# Mutating a minibinder against Ttg2D

Target, toluene tolerance protein Ttg2D from Pseudomonas putida: AQTPHDVVQGTTTELLGDLKANKEQYKSNPNAFYDALNRILGPVVDADGISKSIMTVKYSRKATPEQMQRFQENFKRSLMQFYGNALLEYNNQGITVDPAKADDGKRASVGMKVTGNNGAVYPVQYTLENIGGEWKVRNVIVNGINIGKLFRDQFADAMQRNGNDLDKTIDGWAGEVAKAKQAADNSPEKTVK

Starting minibinder, 71 residues: DEDEGMSPDELLERFFDDLREFDEKNGFTLADFFRQMRRFRRALRRNGFSSSEFVREVREVFFFGFIFFIS

Predicted complex (target, then binder):
């Protein structure tokens, strides 16, 4: 069985190699790219756990299995719409997965460093859970920014705007990134205090 | 202005510092993320730098956060 470290290292190596080998095919056939991502990442990602974490118990306990499946699919496709081409254009200088750390057999953390073009180093931390004897990714923290929390906050905001209508929020999820970008472009600048 | 004379590395560090501060608070959304990207782009241009290279670098770094949510 793979360790948490082997899951992250092996998946990263496979994904980058597949992108390098198939970039031109994926540019002209987005469905082939989507299928490749599902094939490579699907076995090592806890999609159900991620979805529940984004919805929180407040909403996920009210969701039917069909609503959960529909959210998972809409969520994946929305990210593909906005980040698919960026993924194909990936040309980073270096990626190093940090040495393995001890785990308690239930949860693990795996660090990775991404080196940018100007020598800056960006730490990335993956959180994994042991599900049925297999380690699967549950969350990612990019240079200190909790990606799961970002999407959780976005979901809560969308639910509030949609009057707590779960179906409306799920069905509209593909447009949430575009809506957020448009809102940001039209808003006064906001300063963090 | 407060970003006058800052290097691209300093501007990039501030971008991530500001995002981390948002992340510590309730209500950090994609709109906040895109707004900070716009500020970063404008600060780079105001200091005489091309913004496209550095924005791409930020997107590539976030690639590793988002790919595990795509599957």
């Amino acid at each position: 069985a793979q360790t948490p470290h082997d899951v992250v290292q092996g998946t990263t190596t496979e994904l980058l190699g597949d992108l390098k080998a198939n970039k031109e095919q994926y540019k002209s056939n987005p469905n082939a790219f989507y299928d490749a991502l599902n094939r490579i990442l699907g076995p090592v990602v806890d999609a159900d756990g991620i979805s529940k974490s984004i919805m929180t118990v407040k909403y996920s306990r009210k969701a039917t299995p069909e609503q959960m499946q529909r959210f998972q699919e809409n969520f994946k496709r929305s990210l593909m719409q906005f980040y698919g081409n960026a993924l194909l254009e990936y040309n980073n200088q270096g990626i190093t997965v940090d040495p393995a750390k001890a785990d308690d057999g239930k949860r693990a953390s795996v660090g990775m460093k991404v080196t940018g073009n100007n020598g800056a180093v960006y730490p990335v931390q993956y959180t994994l859970e042991n599900i049925g004897g297999e380690w699967k990714v549950r969350n990612v923290i990019v240079n200190g920014i909790n990606i799961g929390k970002l999407f959780r906050d976005q979901f809560a905001d969308a639910m509030q705007r949609n009057g707590n209508d779960l179906d409306k929020t799920i069905d509209g999820w593909a447009g949430e990134v575009a809506k957020a970008k448009q809102a940001a472009d039209n808003s006064p600048e906001k300063t963090v205090k | 202005d407060e970003d006058e004379g800052m290097s691209p590395d300093e501007l990039l560090e501030r971008f991530f510092d500001d995002l981390r501060e948002f992340d510590e608070k309730n209500g950090f959304t994609l709109a906040d993320f895109f707004r900070q990207m716009r500020r970063f782009r404008r600060a780079l241009r105001r200091n005489g730098f091309s913004s496209s290279e550095f924005v791409r670098e930020v997107r590539e770094v976030f690639f590793f956060g988002f790919i595990f949510f795509i599957s």

The site centred on a hydrophobic cavity lined by target residues including Leu15, Ile50, Tyr90 and Phe151. The binder's phenylalanine-rich helix 3 reached inside, helix 1 lay along the target's Asn143–Asn146 loop, and helix 2 faced the target helix bearing Ala180. All structures and binding effects described here were computed, not measured.

## Around the rim

Phe28→Trp and Arg42→Tyr on the binder left predicted binding flat against the starting design. Trp28, in the loop after helix 1, reproduced phenylalanine's packing on target Ile145 and Leu150. In helix 2, Tyr42 traded a salt bridge to target Glu189 for packing against Glu189 and Val192. Neither mutation was kept.

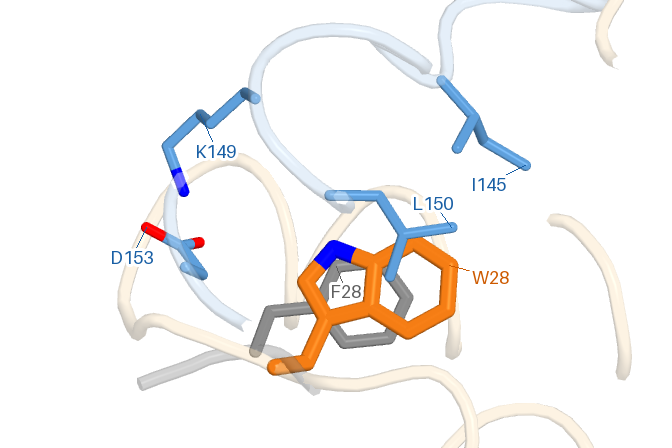
Phe28→Trp, with the old side chain gray, the new one orange, and target Ile145, Leu150 and Asp153 blue. Here and below, any dashes link polar atoms that lie close in one sampled model; a bond that most other predictions lack is treated as absent in the text.

Within the binder, Leu30→Glu and Val61→Trp greatly decreased predicted affinity and were discarded. Glu30, in helix 2, hydrogen-bonded to target Tyr83 and Gln154, but put a charge where leucine had met Phe151 and Val177. Trp61, in helix 3, reached beyond target Tyr122, which binder Phe16 no longer touched. Charge burial or crowding could have been responsible.

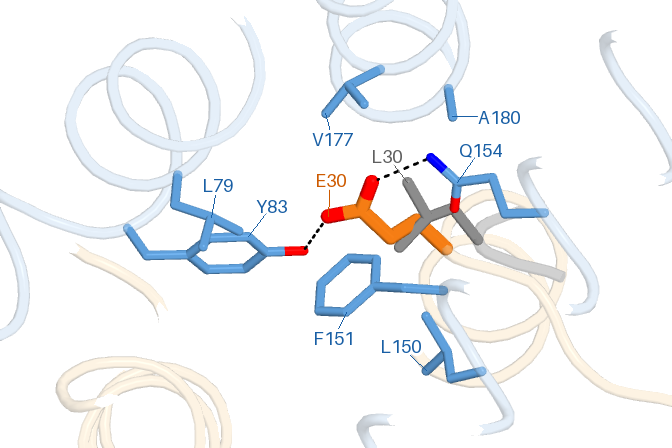
Leu30→Glu among target Tyr83, Phe151, Gln154 and Val177.

Given Arg20→Ser and Asp23→Trp in helix 1, predicted binding dropped, so the starting design stayed. Serine lost arginine's hydrogen bond to the target's Asn143 backbone. Trp23 spread over target Ile145, Lys149 and Leu150 and bonded to Asp153, but gave up aspartate's bond to the Asn146 backbone. Extra packing apparently could not replace those links.

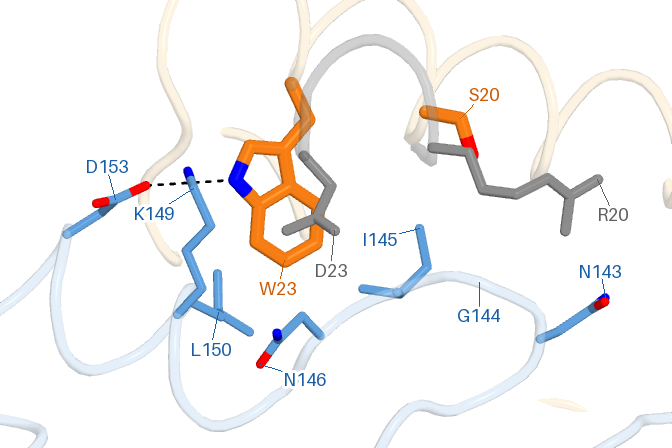
Arg20→Ser and Asp23→Trp beside target Asn143, Ile145, Asn146 and Lys149.

## The cavity and helix 2

With Phe22→Ala and Ser71→Gln, the next candidate matched the best design so far in predicted binding and was not kept. Position 22, in helix 1, made no lasting target contact in either form. Terminal Gln71 extended past target Leu41 to Val45 and Ala47 and bonded to the Gly42 backbone, without net benefit.

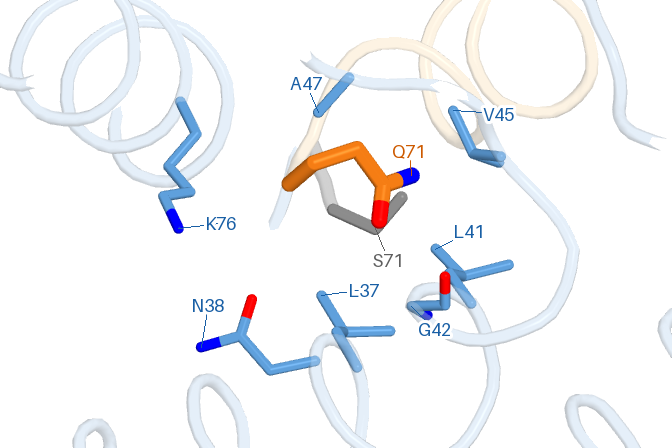
Ser71→Gln near target Leu41, Gly42, Val45 and Ala47.

The Leu30→His and Phe63→Leu variant brought no predicted gain or loss and was set aside. His30 bonded to target Tyr83 and Gln154 much as glutamate had, suggesting that an uncharged polar group was tolerable there. In the cavity, Leu63 retained target Leu87 but exchanged Leu15 and Tyr90 for Tyr83 and Ala86.

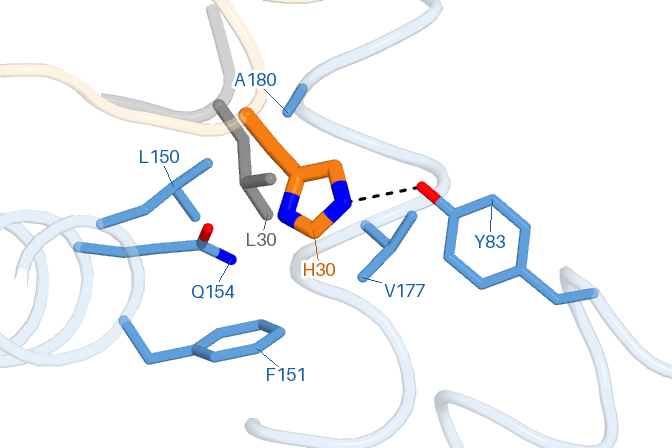
Leu30→His among target Tyr83, Leu150, Phe151 and Gln154.

Asp18→Val with Phe34→Trp was predicted to be a wash, and neither was retained. Position 18, in helix 1, stayed off the interface. In helix 2, Trp34 still lay against target Ala180 and Lys181, its larger ring gaining Phe82 and Ala184 while losing Val177.

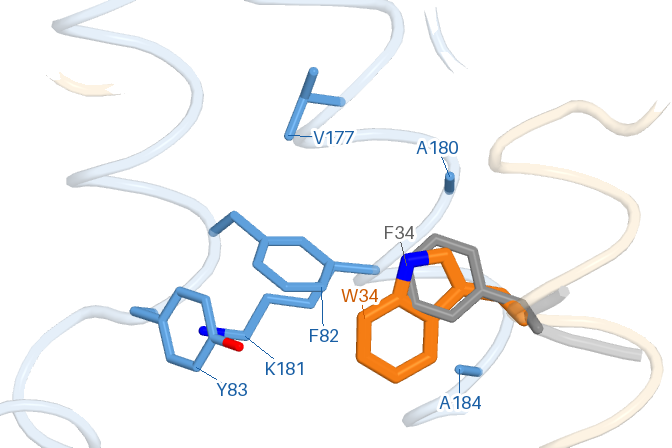
Phe34→Trp beside target Phe82, Ala180, Lys181 and Ala184.

Phe16→Asn and Phe69→Glu sent predicted binding far below the best design so far and were rejected. Asn16, in helix 1, bonded to target Asn143 but lost the packing on Tyr122. In the cavity, Glu69 bonded to the target's Val140 backbone but lost Phe75, Gly148 and Phe151. Burying a carboxylate was probably costly, though neither mutation was tested alone.

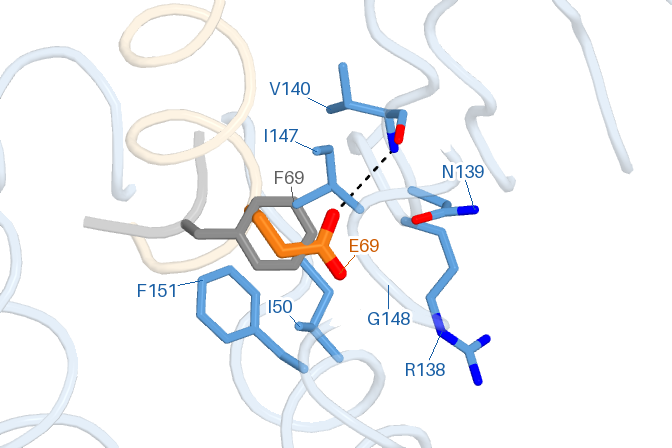
Phe69→Glu among target Ile50, Val140, Ile147 and Phe151.

The Phe34→Met mutation slightly increased predicted affinity and was carried forward. Methionine settled against target Phe82 instead of Val177, Ala180 and Lys181. Binder Leu30 also reached Phe82, while binder Phe63 and Ile70 gained target Leu16 and Tyr34, respectively. The flexible side chain may have let the binder seat more closely.

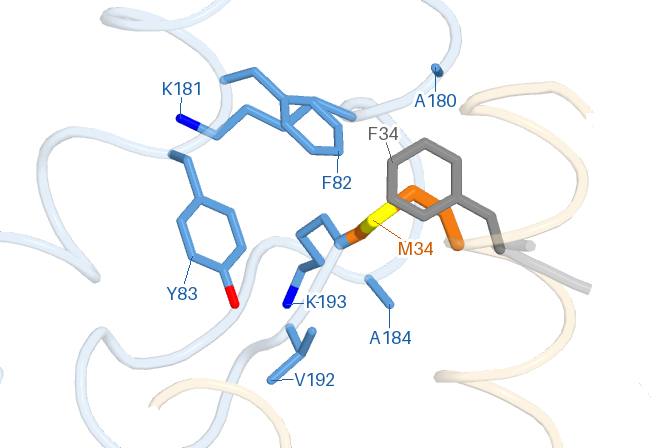
Phe34→Met near target Phe82, Ala180 and Ala184.

## The Asn143 loop and the cavity entrance

Given Arg20→Thr alone, predicted binding fell below that of the Met34 design, so arginine stayed. Arg20 had hydrogen-bonded to both the backbone and side chain of target Asn143, whereas threonine only grazed Asn143 and Ile145. It was probably too short to bridge the gap.

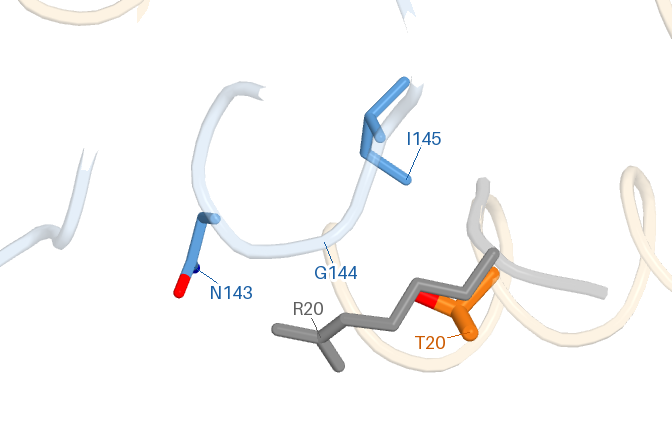
Arg20→Thr opposite target Asn143, Gly144 and Ile145.

Against a candidate carrying Arg41→Asn, Val58→Phe and Val61→Leu, the best design so far remained much the better predicted binder. Asn41, in helix 2, gained a hydrogen bond to target Asp185. In helix 3, Phe58 pressed on target Tyr83, which valine had only brushed, and Leu61 kept Tyr122. These contacts did not explain the loss, although binder Phe16 again left target Tyr122 in a candidate with a larger residue 61.

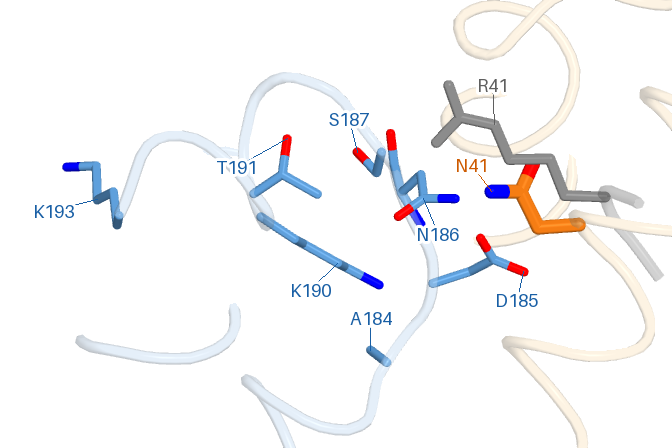
Arg41→Asn near target Ala184, Asp185 and Asn186.

The Asn26→Trp, Glu60→Trp and Phe68→Met variant was predicted to bind worse and was dropped. Loop residue 26 lost its hydrogen bond to target Lys149. In helix 3, Trp60 gained target Leu16 and Leu87 but forfeited a bond to the Asn91 backbone. Met68 kept target Tyr126 and Val137 while losing Thr11, Leu41 and Val45, perhaps underfilling the cavity.

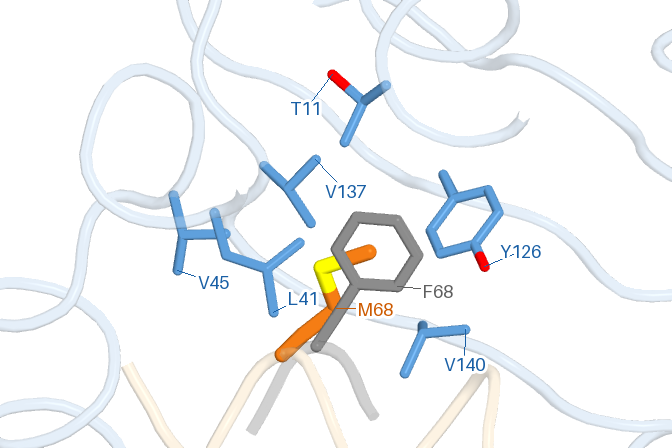
Phe68→Met among target Thr11, Leu41, Tyr126 and Val137.

Together, Asp23→Thr, Arg59→Leu and Glu60→Met were neutral in the predictions and went no further. Thr23 shed both a salt bridge to target Lys149 and a likely repulsion from Asp153. In helix 3, Leu59 shifted its packing from target Ala86 to Phe82 and Tyr83, and Met60 swapped the Asn91 bond for contact with Leu87. Gains and losses may have cancelled.

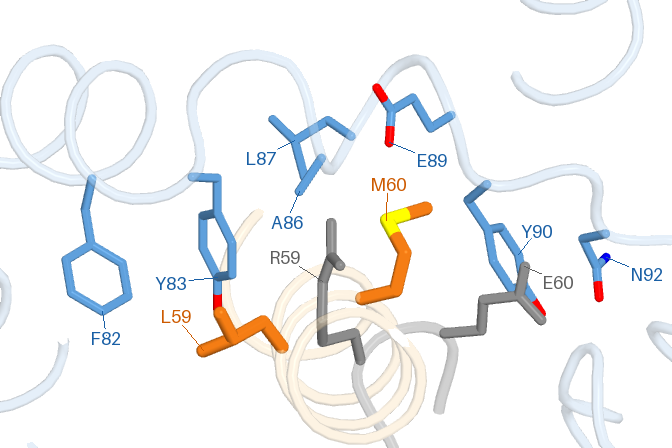
Arg59→Leu and Glu60→Met beside target Phe82, Tyr83, Leu87 and Tyr90.

Arg20→Ile and Arg41→Trp took predicted binding sharply down from the best design so far and were discarded. The binder could not be placed reliably, so its new contacts were unknown. Isoleucine cannot form Arg20's side-chain bonds to target Asn143, a plausible contributor. Arg41 had no stable target contact to lose, but harm from tryptophan could not be excluded.

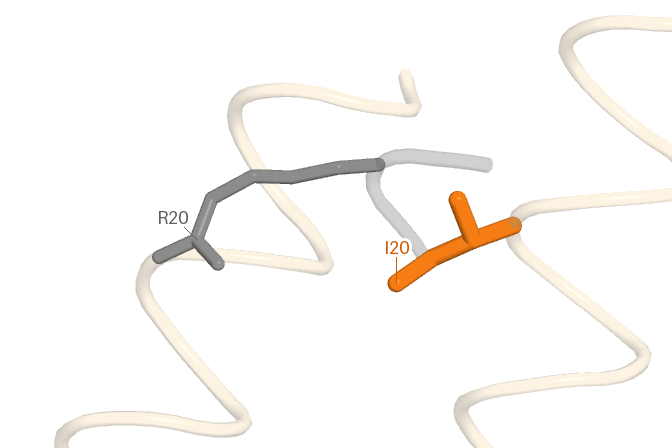
Arg20→Ile, with the old binder laid onto the new pose and no target residue close enough to draw.

Within the binder, Asp23→Gln and Glu60→Asp increased predicted affinity, and both were adopted. Gln23 removed the negative charge near target Asp153 and restored the starting design's bond to the Asn146 backbone. Asp60 kept target Tyr90 and Asn91 and added a bond to Gln93. The Thr23 candidate had also removed that charge without gain, so the hydrogen bonds may have mattered more.

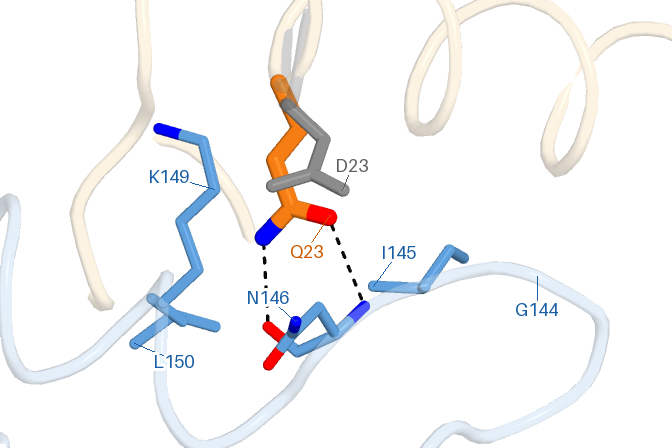
Asp23→Gln beside target Ile145, Asn146 and Lys149.

## The connecting loop, tail and Tyr83 patch

Given Gly27→Pro, Phe28→Leu and Ser71→His, predicted binding rose slightly, and all three were kept. Pro27 rested on target Asp153, which glycine had scarcely reached, and may have stiffened the loop. Leu28 retained only target Leu150. His71 added target Gly42, Val45 and Ala47 to serine's Leu41 contact, but Gln71 had made similar contacts without gain, leaving the cause uncertain.

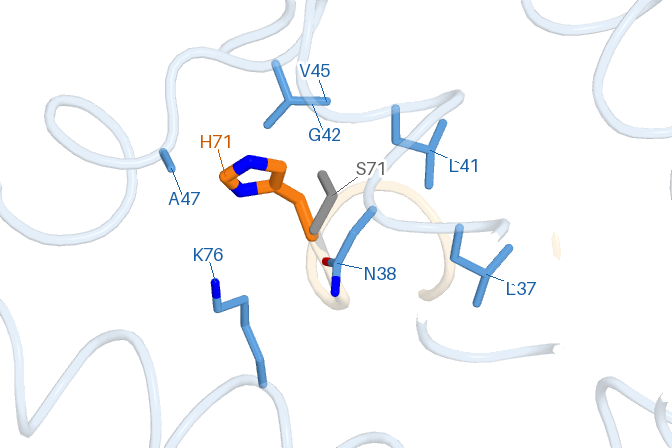
Ser71→His near target Leu41, Val45, Ala47 and Lys76.

With Ala31→Leu and Arg59→Asp, the best design so far was slightly outperformed in predicted binding, and both mutations were retained. Leu31, in helix 2, touched target Ala180 as alanine had. Asp59 gave up a salt bridge to target Glu89 but bonded to Tyr83 through its side chain and packed against Tyr83 and Ala86, possibly a snugger fit.

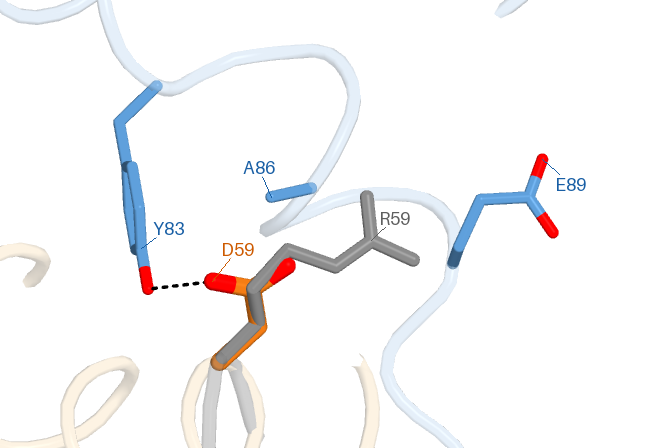
Arg59→Asp beside target Tyr83, Ala86 and Glu89.

## The whole interface

The overall best design combined Asp23→Gln, Gly27→Pro, Phe28→Leu, Ala31→Leu, Phe34→Met, Arg59→Asp, Glu60→Asp and Ser71→His. It was predicted to bind far better than the start, with a confidently modelled interface.

Final sequence: DEDEGMSPDELLERFFDDLREFQEKNPLTLLDFMRQMRRFRRALRRNGFSSSEFVREVDDVFFFGFIFFIH

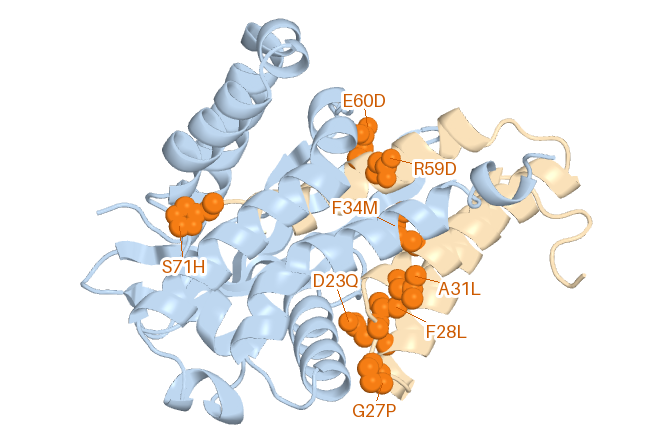
The final complex, with the target pale blue, the binder pale orange and the mutated side chains as orange spheres.

The predictions favored a hydrophobic plug in the cavity, made of binder phenylalanines 62, 63, 64, 66, 68 and 69 with Ile67 and Ile70, though most of these were never varied. Along the target's Asn143 loop, they favored binder Phe16 and long hydrogen-bonding side chains, Arg20 and Gln23. Near target Phe82, they favored a flexible Met34 alongside an uncharged residue 30. Aspartates at 59 and 60, Pro27, Leu28, Leu31 and His71 were, like Gln23, supported only in combinations.

The clearest thing to avoid was shortening Arg20. Candidates with glutamate at 30 or 69, asparagine at 16, methionine at 68 or a residue larger than valine at 61 were also disfavored, although each carried other mutations that could share the blame.